The surface this nanobody covers is a patchwork of loops, helices and a little strand, where charged and polar side chains lie beside hydrophobic ones. It belongs to an HTH LytTR-type domain-containing protein from Cytophagales.

Target sequence: MNQPAAPTSCIHIGGYAHVQPEEILFCRGDSNYTHVYFVKRRKMTVATTLGTLEDRLTAEGFVRVNRSELVNRNHIENYDGHRVTLSNGTMMPISRRRRKDVRQQLESAFGVFQTLPLQYA

Starting nanobody: QVQLQESGGGLVQAGGSLRLSCAASGIELSRGRLAWYRQTPGKQRERIAIISIAGNTKYVDSVKGRFTISRDDAKNTMYLQMNSLIPEDTAVYYCNLLRFTGRGEDEFWGRGTQVTVSS

Every structure here is predicted, and every binding outcome is computed from those structures, not measured. Numbering is sequential along each chain, with no antibody scheme, and swaps are always in the binder.

How does the I27H/N56Y design bind compared with the starting nanobody, our first running best?

Result: It is predicted to bind far more weakly. In CDR2, N56 hydrogen-bonds to target E77 and the backbone of target S87; tyrosine keeps S87 but loses E77, and the pose shifts. Position 27 in CDR1 has no steady contact either way. Losing E77 may matter, but the two swaps cannot be separated.

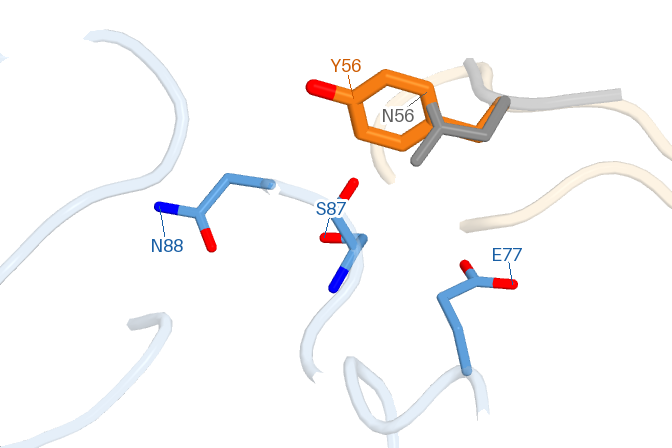
N56Y beside target E77 and S87, with the old side chain gray, the new one orange and target residues blue. Each close-up shows one of several predicted models, with close polar atoms joined by dashes; the text goes by what most predictions agree on, which may be fewer bonds.

Does N56R do anything to binding at all?

Result: Yes, it weakens predicted binding. Arginine also keeps the bond to target S87 and loses target E77, despite their opposite charges. Compact asparagine probably fits that acid better.

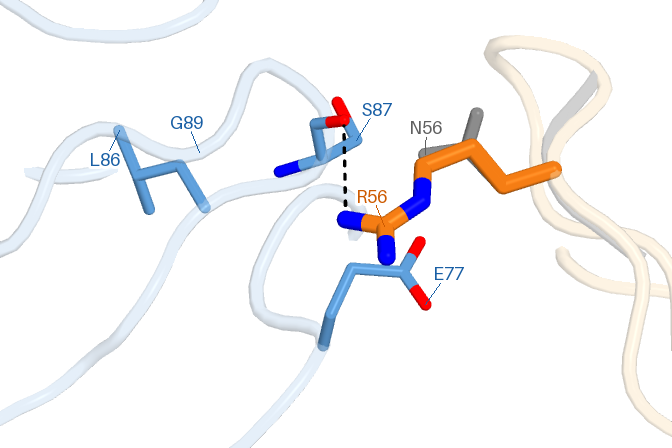
N56R near target E77 and S87.

Would the nanobody bind better or worse after R33F/E105A?

Result: Better, by prediction, and both swaps carry forward. In CDR1, R33 only grazes target Q114, whereas phenylalanine rests against target N74 and V112 in a shifted pose. In CDR3, alanine gives up E105's hydrogen bond to target S108. The ring's packing plausibly helps, though neither swap is tested alone.

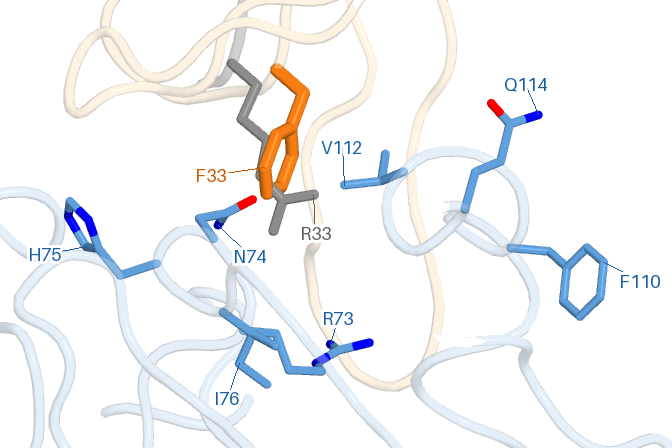
R33F among target N74, F110, V112 and Q114.

How does F100I compare with the running best?

Result: Its modelled binding is much weaker. F100 in CDR3 nestles against target R73, N74, L106 and A109. Isoleucine loses L106, and the backbones of binder R103 and G104 release target R73. A shorter, branched side chain seems unable to fill the ring's place.

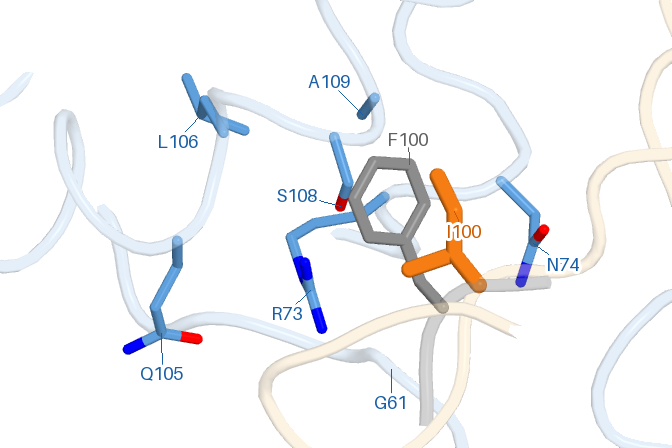
F100I among target R73, N74, L106 and A109.

Does T101P make any difference?

Result: Yes, it greatly weakens predicted binding. T101 in CDR3 only brushes the target, but with proline the pose moves and neighbouring G102 loses its backbone bond to target A59. Proline's constrained backbone may distort the loop.

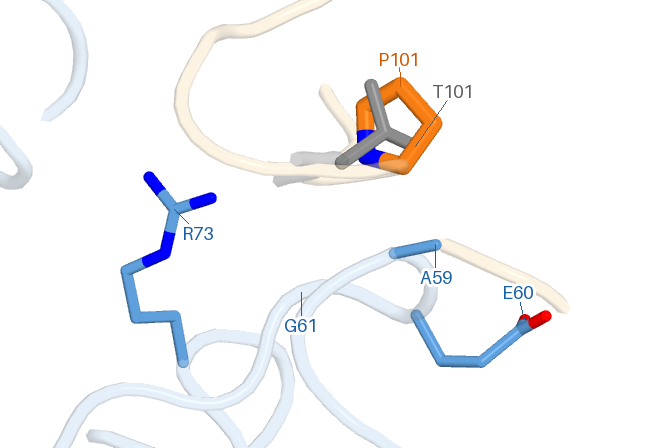
T101P near target A59, E60, G61 and R73.

Would binding be better or worse after G26M/G32I?

Result: Far worse, the prediction says. Of these CDR1 glycines, G26 has no steady contact and G32 just grazes target N74. The variant has no reliable pose, so contacts cannot explain the drop. Either site might need glycine's small size or flexibility.

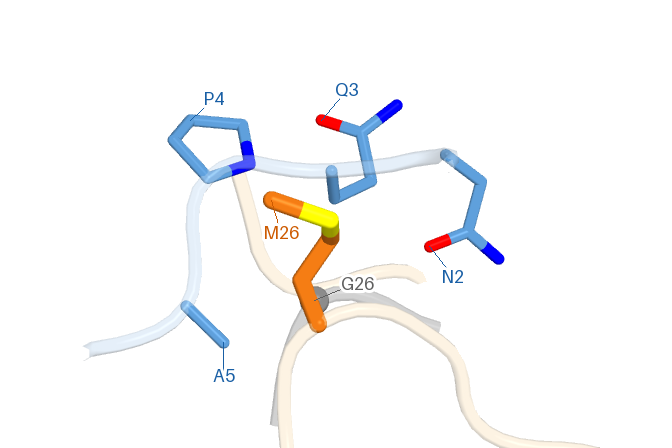
G26M laid onto the earlier design's pose, near target N2, Q3, P4 and A5.

How does the F100D design bind relative to the running best?

Result: It is expected to bind far more weakly, and no dependable pose emerges. Aspartate removes the ring and puts a charge where target L106 and A109 offer nonpolar contact, which is probably costly even with target R73 nearby.

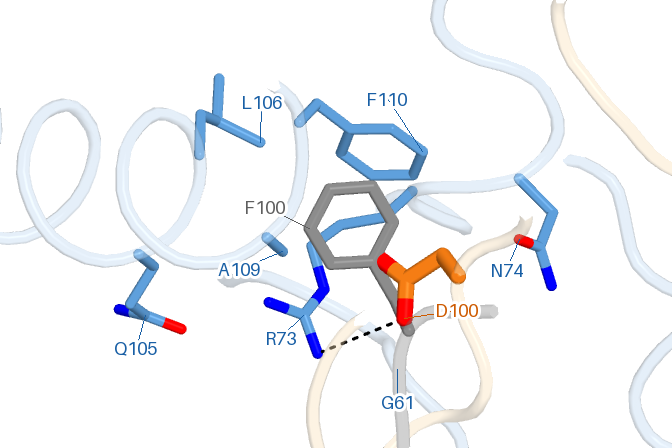
F100D with target R73, N74, L106 and A109.

Does R31K affect binding at all?

Result: Not really; it is predicted to be neutral and is not kept. Lysine preserves this CDR1 residue's packing and salt bridge with target E22. Arginine's hydrogen bond to target S9 disappears and seems dispensable.

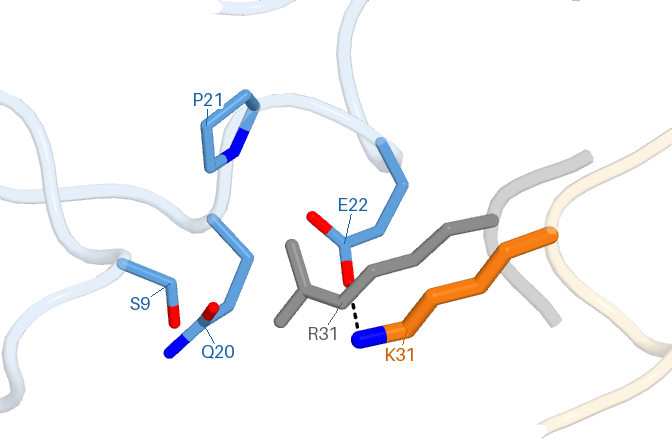
R31K near target S9 and E22.

Would the nanobody bind better or worse after R31L?

Result: Better, as modelled, and this becomes the running best. Leucine still lies against target E22, without the salt bridge or the bond to target S9. As the pose shifts, binder E28 no longer sits close to E22. Nonpolar packing and less repulsion between the acids may outweigh the lost bonds.

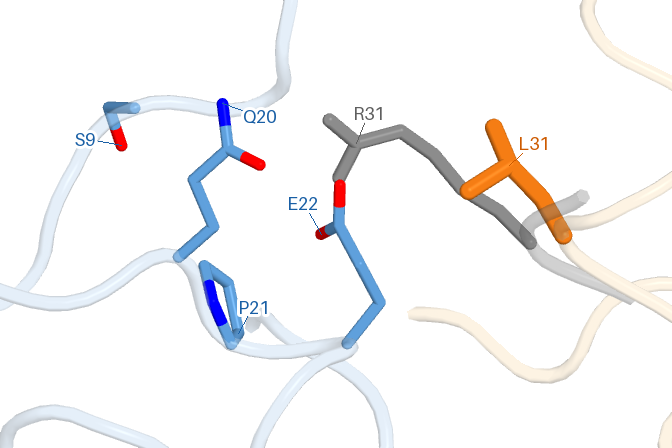
R31L near target S9, P21 and E22.

How does F100L fare against the running best?

Result: Its predicted binding is much weaker. Like isoleucine, leucine touches target R73, N74 and A109 but misses L106. Target R73 gains a backbone bond from binder T101 and loses one from R103. Hydrophobicity alone appears insufficient without the ring's reach and shape.

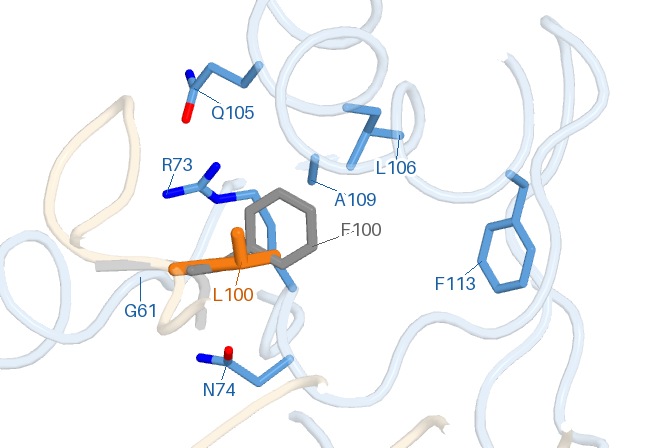
F100L among target R73, N74, L106 and A109.

Does I53P do anything to binding?

Result: Yes, it sharply weakens computed binding. I53 in CDR2 leans on target N74 and H75, while proline retains only N74. That small loss may not be the cause, since proline could also strain the loop carrying binder S52 and N56.

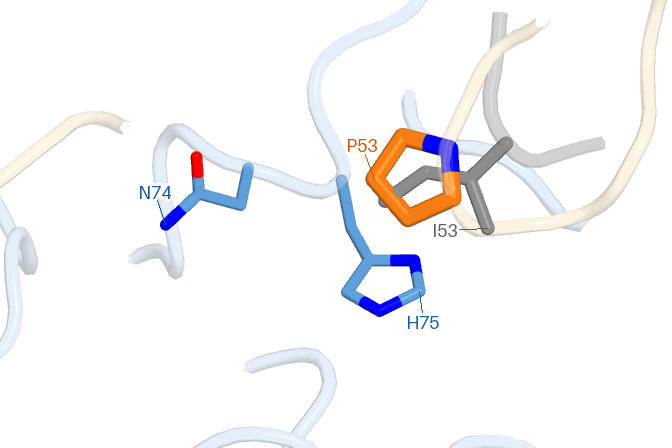
I53P beside target N74 and H75.

Would binding be better or worse after T101V?

Result: Neither; it is expected to be similar, so threonine stays. Valine skims the same target residues, A59, E60, G61 and R73, although the pose shifts. Its shape resembles threonine's, suggesting that the hydroxyl matters little here and that proline's problem lies in the backbone.

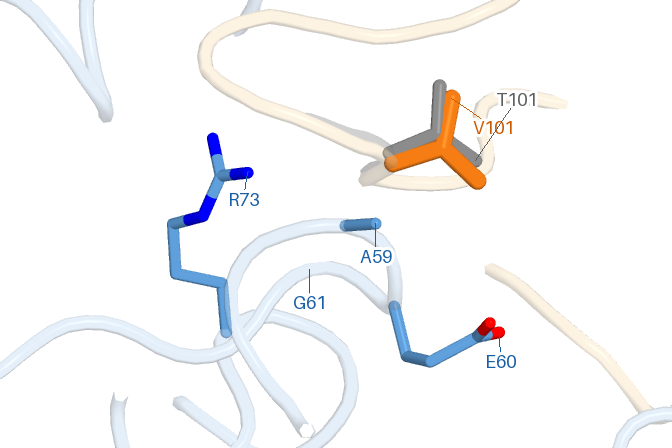
T101V near target A59, E60, G61 and R73.

How does the L31N design bind compared with the running best?

Result: Far more weakly, by prediction. Asparagine keeps contact with target E22 and even adds a hydrogen bond to it, in a shifted pose. The contacts do not explain the loss; perhaps that bond fails to repay the cost of taking a polar group out of water.

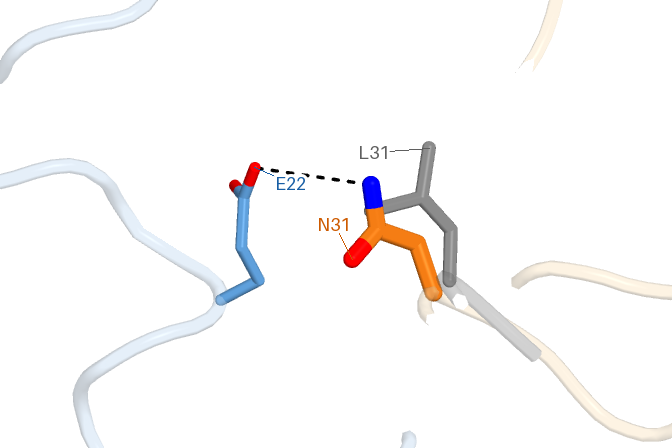
L31N beside target E22.

Does I53R change binding at all?

Result: Yes, it strengthens predicted binding and is carried forward. Arginine trades isoleucine's packing for glancing contact with target N74, H75 and E77. The pose shifts, bringing binder V2 against target A6, and binder I27 and L31 against target P7, while binder N56 and L98 lose some packing. The gain may come from this repositioning, as R53 forms no salt bridge.

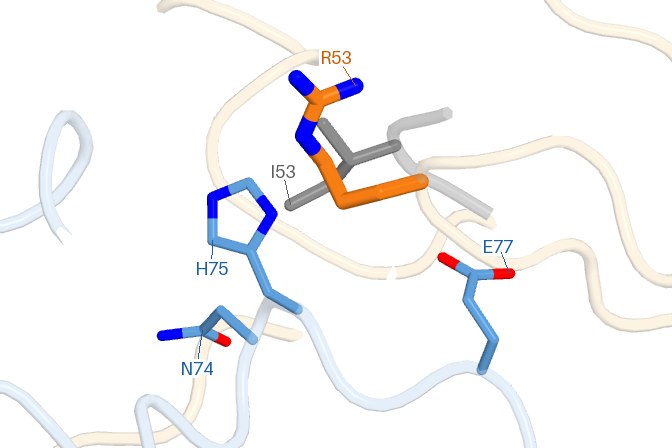
I53R near target N74, H75 and E77.

Would the nanobody bind better or worse after G104R?

Result: Much worse, as computed. The backbone of G104 in CDR3 hydrogen-bonds to target R73, which arginine scarcely reaches in the altered pose. Glycine may permit a turn that arginine resists, and the two positive charges may repel.

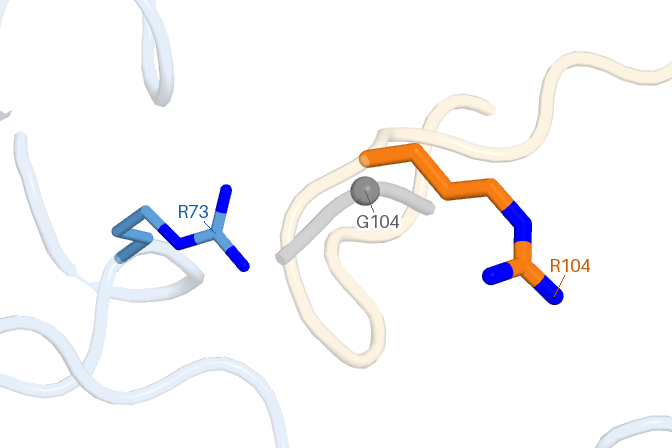
G104R beside target R73.

How does F33V compare with the running best?

Result: It is predicted to bind far more weakly. F33 now sits against target N74, A109 and F110, and valine exchanges these for target V112. New contacts elsewhere in the shifted pose do not compensate, suggesting that this patch needs a broad side chain.

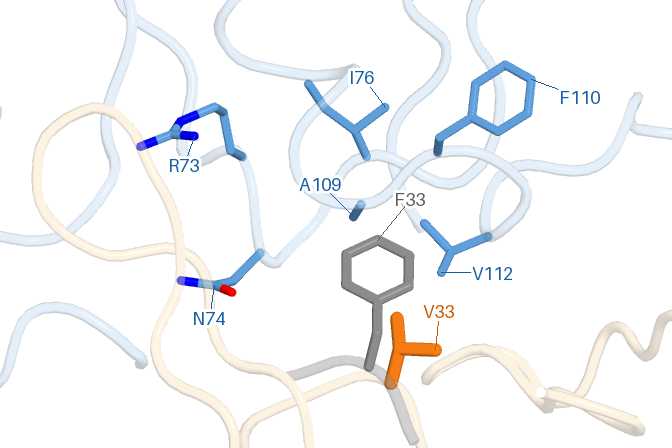
F33V among target N74, A109, F110 and V112.

Does R53L/G102Y do anything to binding?

Result: Yes, it greatly weakens modelled binding, leaving no trustworthy pose. Beforehand, R53 makes only light contact, while G102 in CDR3 bonds through its backbone to target T58, A59 and R73. Tyrosine may crowd that close approach, though the swap at 53 could contribute.

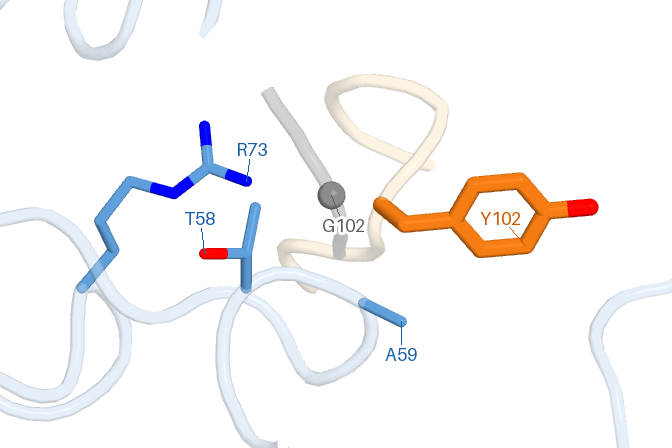
G102Y with target T58, A59 and R73.

The best design overall carries R31L/R33F/I53R/E105A. It is predicted to bind far better than the start, with a confidently modelled interface.

Final sequence: QVQLQESGGGLVQAGGSLRLSCAASGIELSLGFLAWYRQTPGKQRERIAIISRAGNTKYVDSVKGRFTISRDDAKNTMYLQMNSLIPEDTAVYYCNLLRFTGRGADEFWGRGTQVTVSS

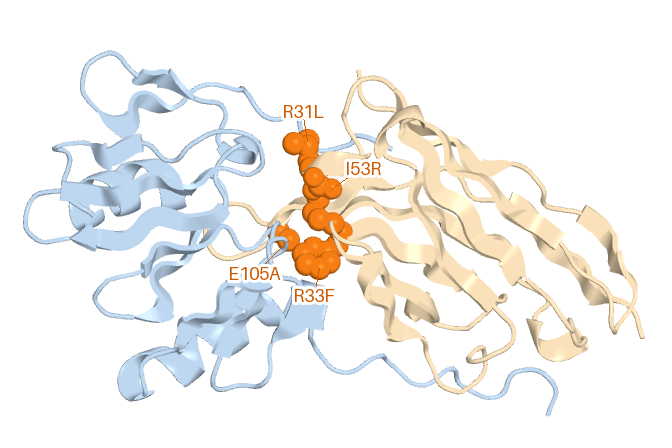
The whole final complex, with the target pale blue, the binder pale orange and the side chains that differ from the start as orange spheres.

So what does this target want from a binder? In CDR3, the predictions favor phenylalanine at 100, reaching past target R73 and N74 to L106 and A109. They favor threonine or valine at 101, and keeping the glycines at 102 and 104, whose backbones bond to target R73. In CDR1, they favor an aromatic ring at 33 against target N74, A109 and F110, and leucine at 31 against target P7 and E22. In CDR2, they favor asparagine at 56, which joins S52 in bonding to target E77, and arginine at 53, whose benefit seems indirect. Alanine at 105 is compatible, though its own contribution is unknown.

They argue against smaller side chains at 33 and 100, proline at 53 or 101, asparagine at 31, and arginine at 56 or 104. On this surface, packing and loop shape appear to be better guides than placing an opposite charge or a hydrogen-bond partner nearby.